The target is a clan AA aspartic protease from Armatimonas.

Target sequence: MRGAVQNLQACLTVRLILPSGHQVGLEFVVDTGFEGALALPLETIAQLKLPFELELDSVLADGNAVPTPVHSATILWQNKQIDVAILGLGERPLLGTALLADYRLTVDFFESGQVTVLPITV

Starting minibinder: NKKKKGKKYKITVELSAGGKSETLKFTIPSLSANQLIAALLLVRFTVKDPEMKEQAVSQLIEAFRELQ

Predicted structure:
């Protein structure tokens, strides 16, 4: 897969297959500190009508839980259709290390610099 | 599903390995395959330690069976 750097952020377009059967391309920021597959703002999830599956509760240091809705989506990733969990959080679409496993991420950190996610071959 | 909206299942998964512990709490609207698959995908992607991952998978499957 190929994308570009914008404002020193590595960006990739991922195609989602919506429940209607329509496909939409969304721009994601690659975040190597995000351990999930994908995160989307709640507003984006609602606009795309991604099915709700469950709520993940976490315990903060002060003992308060912050519930995170978990939705599902089918995406085109590396020429394959795969199902992924979508975390409903944040203000930007994020792509995490769960999708990068077994791939080489290459980023040229300048404006319009190349971003690639390619199979690791021996 | 015979249950109407408003029923929720609370599942707590307690993980322990190498002197560390972690707790995941799920609120699940139904016990269908979709919810189990979503929980398992979440564990697969977010729990790093292999021993903790195995514990989480086992506890989720058991919880879904017992709540049926």
């Amino acid at each position: 897969m190929r994308g570009a750097v914008q404002n020193l952020q590595a960006c990739l377009t991922v195609r989602l297959i919506l429940p209607s059967g329509h496909q939409v391309g969304l721009e994601f920021v690659v975040d190597t500190g995000f351990e999930g597959a994908l995160a989307l703002p709640l507003e984006t999830i609602a606009q795309l009508k991604l099915p709700f599956e469950l709520e993940l509760d976490s315990v903060l240091a002060d003992g308060n839980a912050v519930p995170t809705p978990v939705h599902s989506a089918t995406i085109l990733w590396q020429n394959k259709q795969i199902d992924v969990a979508i975390l409903g959080l944040g203000e930007r679409p994020l792509l995490g290390t769960a999708l990068l496993a077994d791939y080489r991420l290459t980023v040229d950190f300048f404006e319009s610099g190349q971003v690639t996610v390619l199979p690791i071959t021996v | 599903n015979k249950k109407k909206k408003g029923k929720k299942y609370k599942i707590t998964v307690e993980l322990s390995a190498g002197g560390k512990s972690e707790t995941l709490k799920f609120t699940i609207p139904s016990l269908s395959a979709n919810q189990l698959i979503a929980a398992l995908l979440l564990v697969r992607f977010t729990v790093k330690d292999p021993e903790m991952k195995e514990q989480a998978v086992s506890q989720l499957i058991e919880a879904f069976r017992e709540l049926q």

All structures and binding outcomes described here are computed, not measured.

## Candidate 1: position 28

With leucine in place of Ile28 on the binder's second strand, the design ranks about the same. Leucine rests against target Leu54, which isoleucine only grazes, but the closer fit brings no clear gain. The starting design remains the reference.

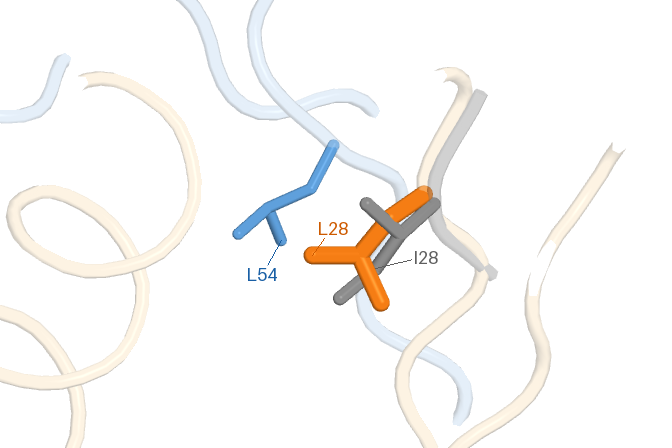
Leucine in place of Ile28 beside target Leu54, with the old side chain gray, the new one orange and target residues blue. Dashes in these pictures mark polar contacts in a single prediction; some don't hold up in repeat predictions, and the text doesn't count them.

## Candidate 2: positions 26, 45 and 48

Tryptophan in place of Phe26, isoleucine in place of Phe45 and arginine in place of Lys48 make a far poorer predicted binder. In the reference, Phe26 covers target Leu54 and Leu56, Phe45 meets target Ala37 and Ala98, and Lys48 forms a salt bridge with target Glu35. The variant has no reliable pose, and no single substitution can be blamed.

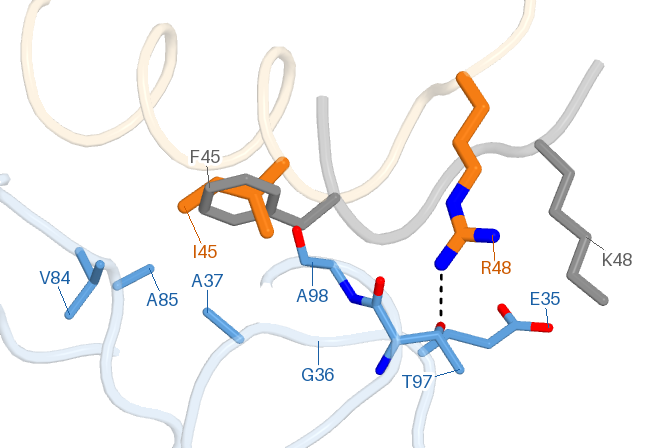
Isoleucine at 45 and arginine at 48, near target Glu35, Ala37 and Ala98.

## Candidate 3: positions 26, 28 and 41

Methionine in place of Phe26, threonine in place of Ile28 and tryptophan in place of Leu41 leave the ranking essentially unchanged. Trp41, on the first helix, keeps target Val84, reaches Ala37, Ala85 and Ala98, and hydrogen-bonds to the Asp83 backbone. Thr28 bonds to the target's Glu53 backbone. However, Met26 loses target Leu56 and Phe45 loses target Ala98, so gains and losses may cancel. None is kept.

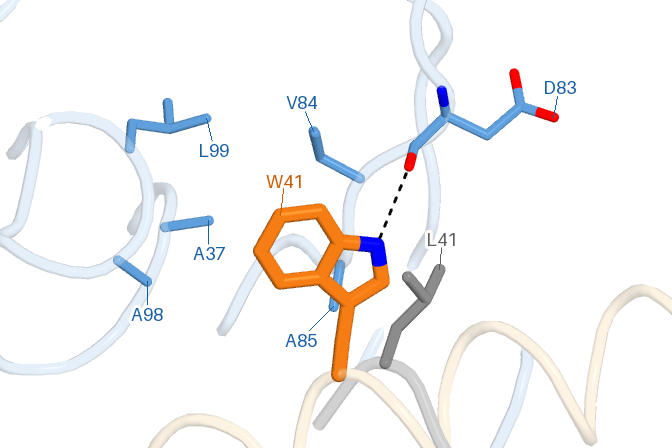
Tryptophan in place of Leu41, among target Ala37, Asp83, Val84, Ala85 and Ala98.

## Candidate 4: position 45

Arginine in place of Phe45 is expected to reduce affinity sharply. No dependable complex emerges. The ring sits on the first helix against target Ala37 and Ala98, a spot that may accommodate a long, positively charged side chain poorly.

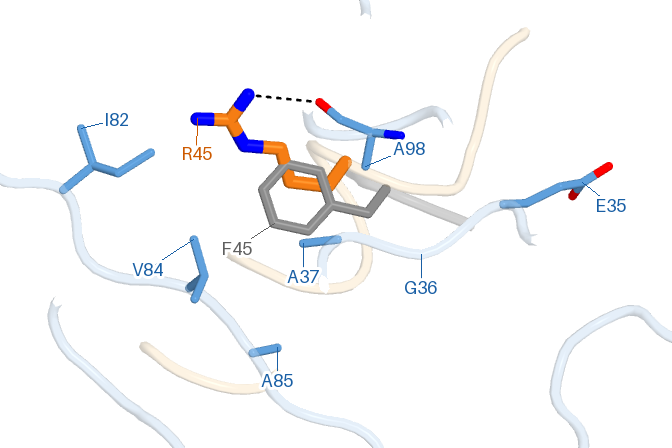
Arginine in place of Phe45, near target Ala37, Ala85 and Ala98.

## Candidate 5: positions 24, 25 and 29

This candidate has phenylalanine in place of Leu24, isoleucine in place of Lys25 and isoleucine in place of Pro29, and ranks far worse. In the reference, Leu24 brushes target Leu56, Lys25 pairs backbones with target Asp57, and Pro29 leans on target Phe52. The substitutions may disturb this strand pairing, but the pose is too uncertain to tell.

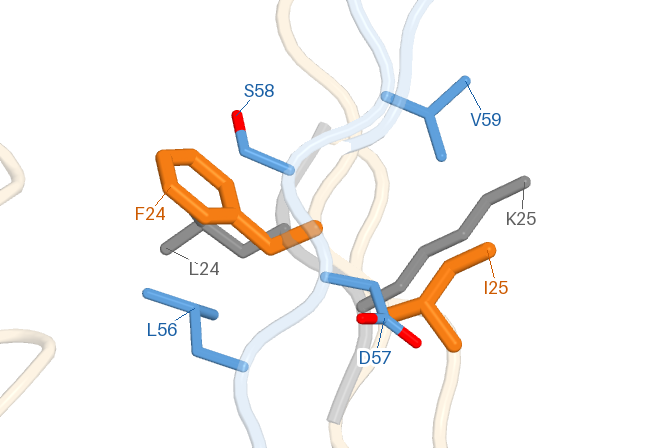
Phenylalanine at 24 and isoleucine at 25, alongside target Leu56 through Val59.

## Candidate 6: position 45

Glutamate in place of Phe45 gives a far better predicted binder. It retains the contacts with target Ala37 and Ala98, and adds both packing and a backbone hydrogen bond at target Ala85. Binder Arg44 also bonds to the target's Asp83 backbone, and Pro29 reaches target Glu53. A carboxylate can accept a hydrogen bond from a backbone NH, which may explain its advantage over both phenylalanine and arginine. This becomes the reference.

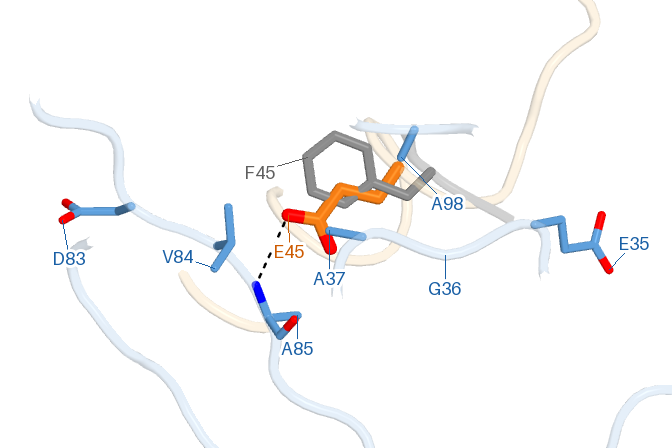
Glutamate in place of Phe45, with target Ala37, Ala85 and Ala98.

## Candidate 7: position 42

With aspartate in place of Leu42, the design ranks far worse and cannot be placed with confidence. Leu42 extends from the first helix onto target Leu56. A short, charged side chain probably gives up that hydrophobic contact and is costly to shield from water.

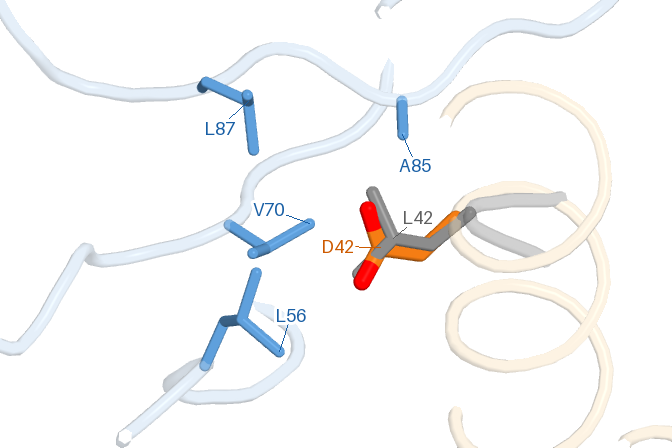
Aspartate in place of Leu42 near target Leu56 and Val70, with the variant laid onto the earlier design's pose.

## Candidate 8: position 25

Arginine in place of Lys25 makes no appreciable difference to predicted affinity. Both residues hold target Asp57 through a backbone-to-backbone hydrogen bond, which either side chain allows. Binder Leu42 picks up target Val70, but the reference stands.

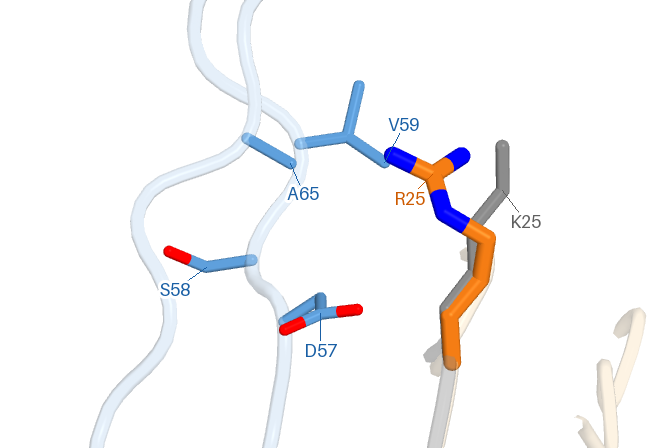
Arginine in place of Lys25, beside target Asp57, Ser58 and Val59.

## Candidate 9: positions 27, 29 and 46

Histidine in place of Thr27, valine in place of Pro29 and tyrosine in place of Thr46 are together expected to reduce affinity greatly. His27 preserves the hydrogen bonds to target Glu55 and Asp57, and Tyr46 settles against target Glu35, Gly36 and Leu87. Val29, though, gives up proline's hold on target Phe52 and Glu53. That loss just beyond the strand is a plausible cause, although it is not tested alone.

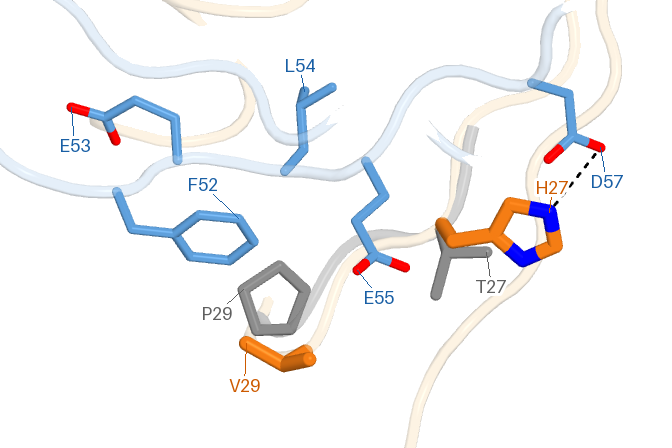
Histidine at 27 and valine at 29, along target Phe52 through Glu55 and Asp57.

## Candidate 10: positions 10, 34 and 45

A far poorer predicted binder results from leucine in place of Lys10, valine in place of Asn34 and glycine in place of Glu45. No trustworthy pose remains. Lys10 has no lasting target contact and Asn34 only skims target Glu53, so suspicion falls on glycine, which removes the side chain bonded to target Ala85 and tends to destabilize helices.

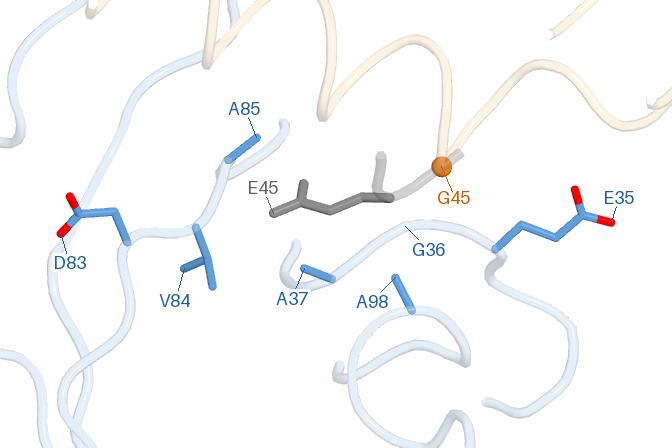
Glycine in place of Glu45, near target Ala37, Ala85 and Ala98.

## Candidate 11: positions 39, 45 and 48

With glycine in place of Ala39, leucine in place of Glu45 and glutamine in place of Lys48, the candidate ranks far worse. Its placement is unresolved. Ala39 and Lys48 contact the target only lightly in the reference, while leucine cannot reproduce glutamate's bond to target Ala85. Glycine may also loosen the helix.

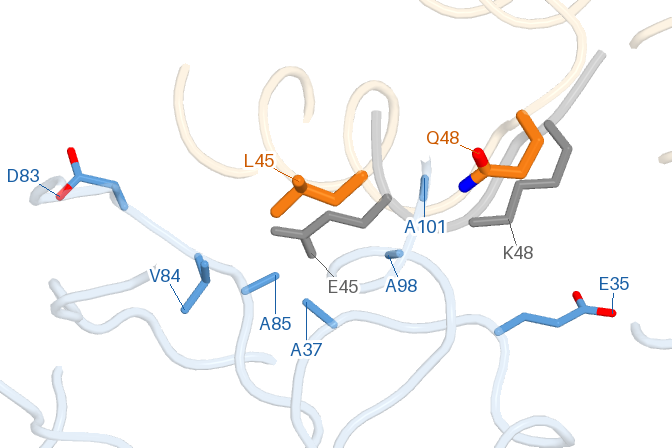
Leucine at 45 and glutamine at 48, near target Glu35, Ala85 and Ala98.

## Candidate 12: position 44

The ranking holds steady with lysine in place of Arg44. The hydrogen bond from this helix position to the target's Asp83 backbone disappears, suggesting that it contributes little. The reference keeps arginine.

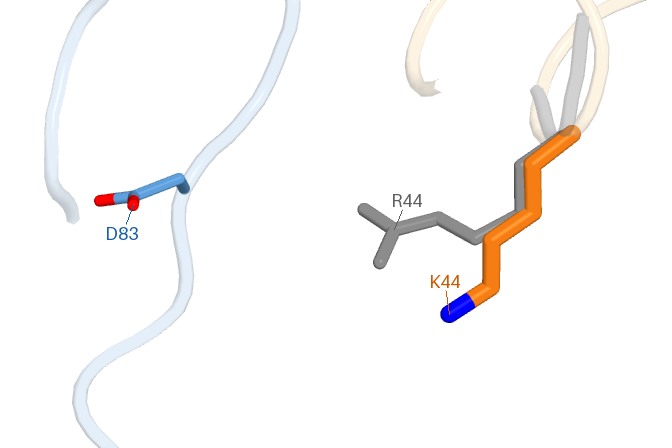
Lysine in place of Arg44, beside target Asp83.

## Candidate 13: positions 28, 38 and 46

Leucine in place of Ile28, isoleucine in place of Ala38 and phenylalanine in place of Thr46 are expected to enhance affinity. Leu28 stays on target Leu54. Where alanine meets only target Glu53, Ile38 also reaches Leu54, Ser72 and Ala85. Phe46 turns a glancing contact with target Glu35 and Gly36 into packing that includes Leu87.

The larger helix side chains plausibly fill spare space, outweighing the loss of Thr27's hydrogen bond to target Asp57. Leu28 alone was neutral earlier, but the credit cannot be divided. All three pass into the new reference.

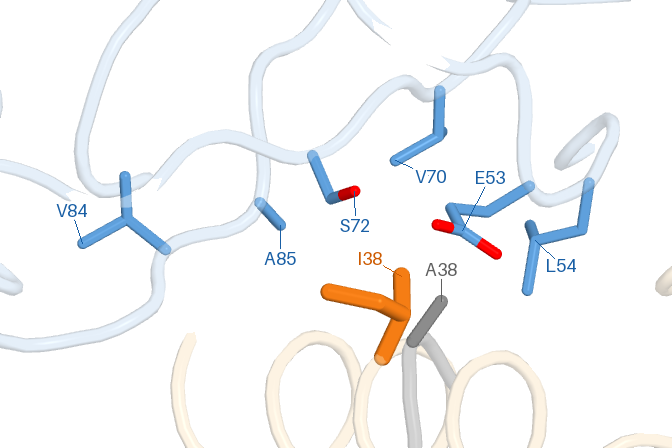
Isoleucine in place of Ala38, among target Glu53, Leu54, Ser72 and Ala85.

## Candidate 14: positions 25, 35 and 42

Arginine in place of Lys25, arginine in place of Gln35 and isoleucine in place of Leu42 yield a comparable predicted binder. Arg25 adds packing against target Asp57 and Val59. Arg35, on the first helix, adds a salt bridge to target Glu53 and a bond to the Phe52 backbone. Ile42 keeps target Val70 but trades Leu54 and Ala85 for Leu56, so the contact stays hydrophobic. The reference is unchanged.

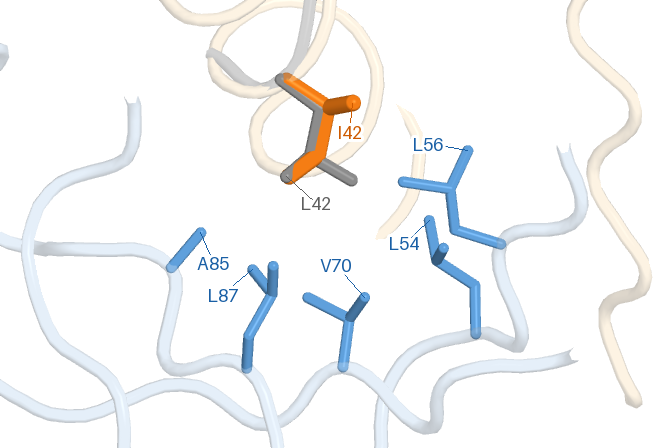
Isoleucine in place of Leu42, among target Leu54, Leu56, Val70 and Ala85.

## Candidate 15: positions 35, 53 and 68

Arginine in place of Gln35, leucine in place of Lys53 and asparagine in place of Gln68 rank level with the reference. Binder positions 53 and 68 make no persistent target contact. Arg35 again forms its salt bridge with target Glu53, perhaps too exposed to water to add much. These substitutions are not retained.

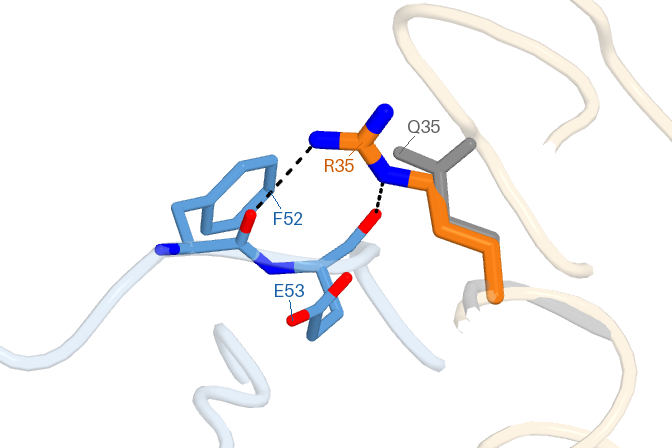
Arginine in place of Gln35, beside target Phe52 and Glu53.

## Candidate 16: positions 35, 42 and 45

With asparagine in place of Gln35, tyrosine in place of Leu42 and threonine in place of Glu45, the design is a far poorer predicted binder. It has no credible pose. Tyrosine may crowd target Leu54, Val70 and Ala85, while the shorter residues may fall short of target Glu53 (from 35) and Gly36 and Ala98 (from 45). These effects cannot be separated.

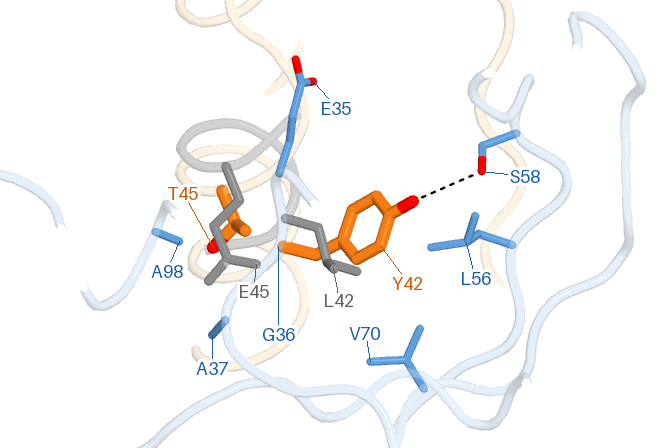
Tyrosine at 42 and threonine at 45, near target Gly36, Leu56, Val70 and Ala98.

## What the predictions favor

The best design is candidate 13, which carries Leu28, Ile38, Glu45 and Phe46. It ranks far better than the start, and its interface is confidently predicted.

Final sequence: NKKKKGKKYKITVELSAGGKSETLKFTLPSLSANQLIIALLLVREFVKDPEMKEQAVSQLIEAFRELQ

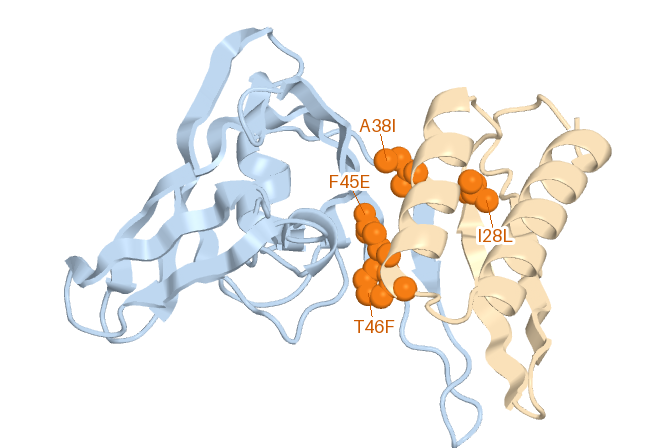
The final complex, with the target pale blue, the binder pale orange and side chains that differ from the start as orange spheres.

The predictions favor a binder strand whose backbone pairs at positions 25 and 27 with target Asp57 and Glu55. Hydrophobic Phe26 and Leu28 cover the target's Leu54 and Leu56 patch, and Pro29 meets target Phe52.

On the helix, they favor aliphatic side chains at 38 and 42, against target Leu54, Val70 and Ala85, and an aromatic ring at 46, against target Gly36 and Leu87, though the choices at 38 and 46 are supported only jointly. Glutamate at 45 gives the clearest single gain. Its bond to target Ala85 is not evident in the final model, where it lies against target Gly36 and Ala98, so that bond may not be the whole explanation.

Aspartate at 42 and arginine at 45 are best avoided. Replacing Pro29 or Glu45 also looks risky, though that evidence comes from combined substitutions. Exchanging lysine and arginine at 25 or 44, or adding a salt bridge at 35, offers little predicted benefit.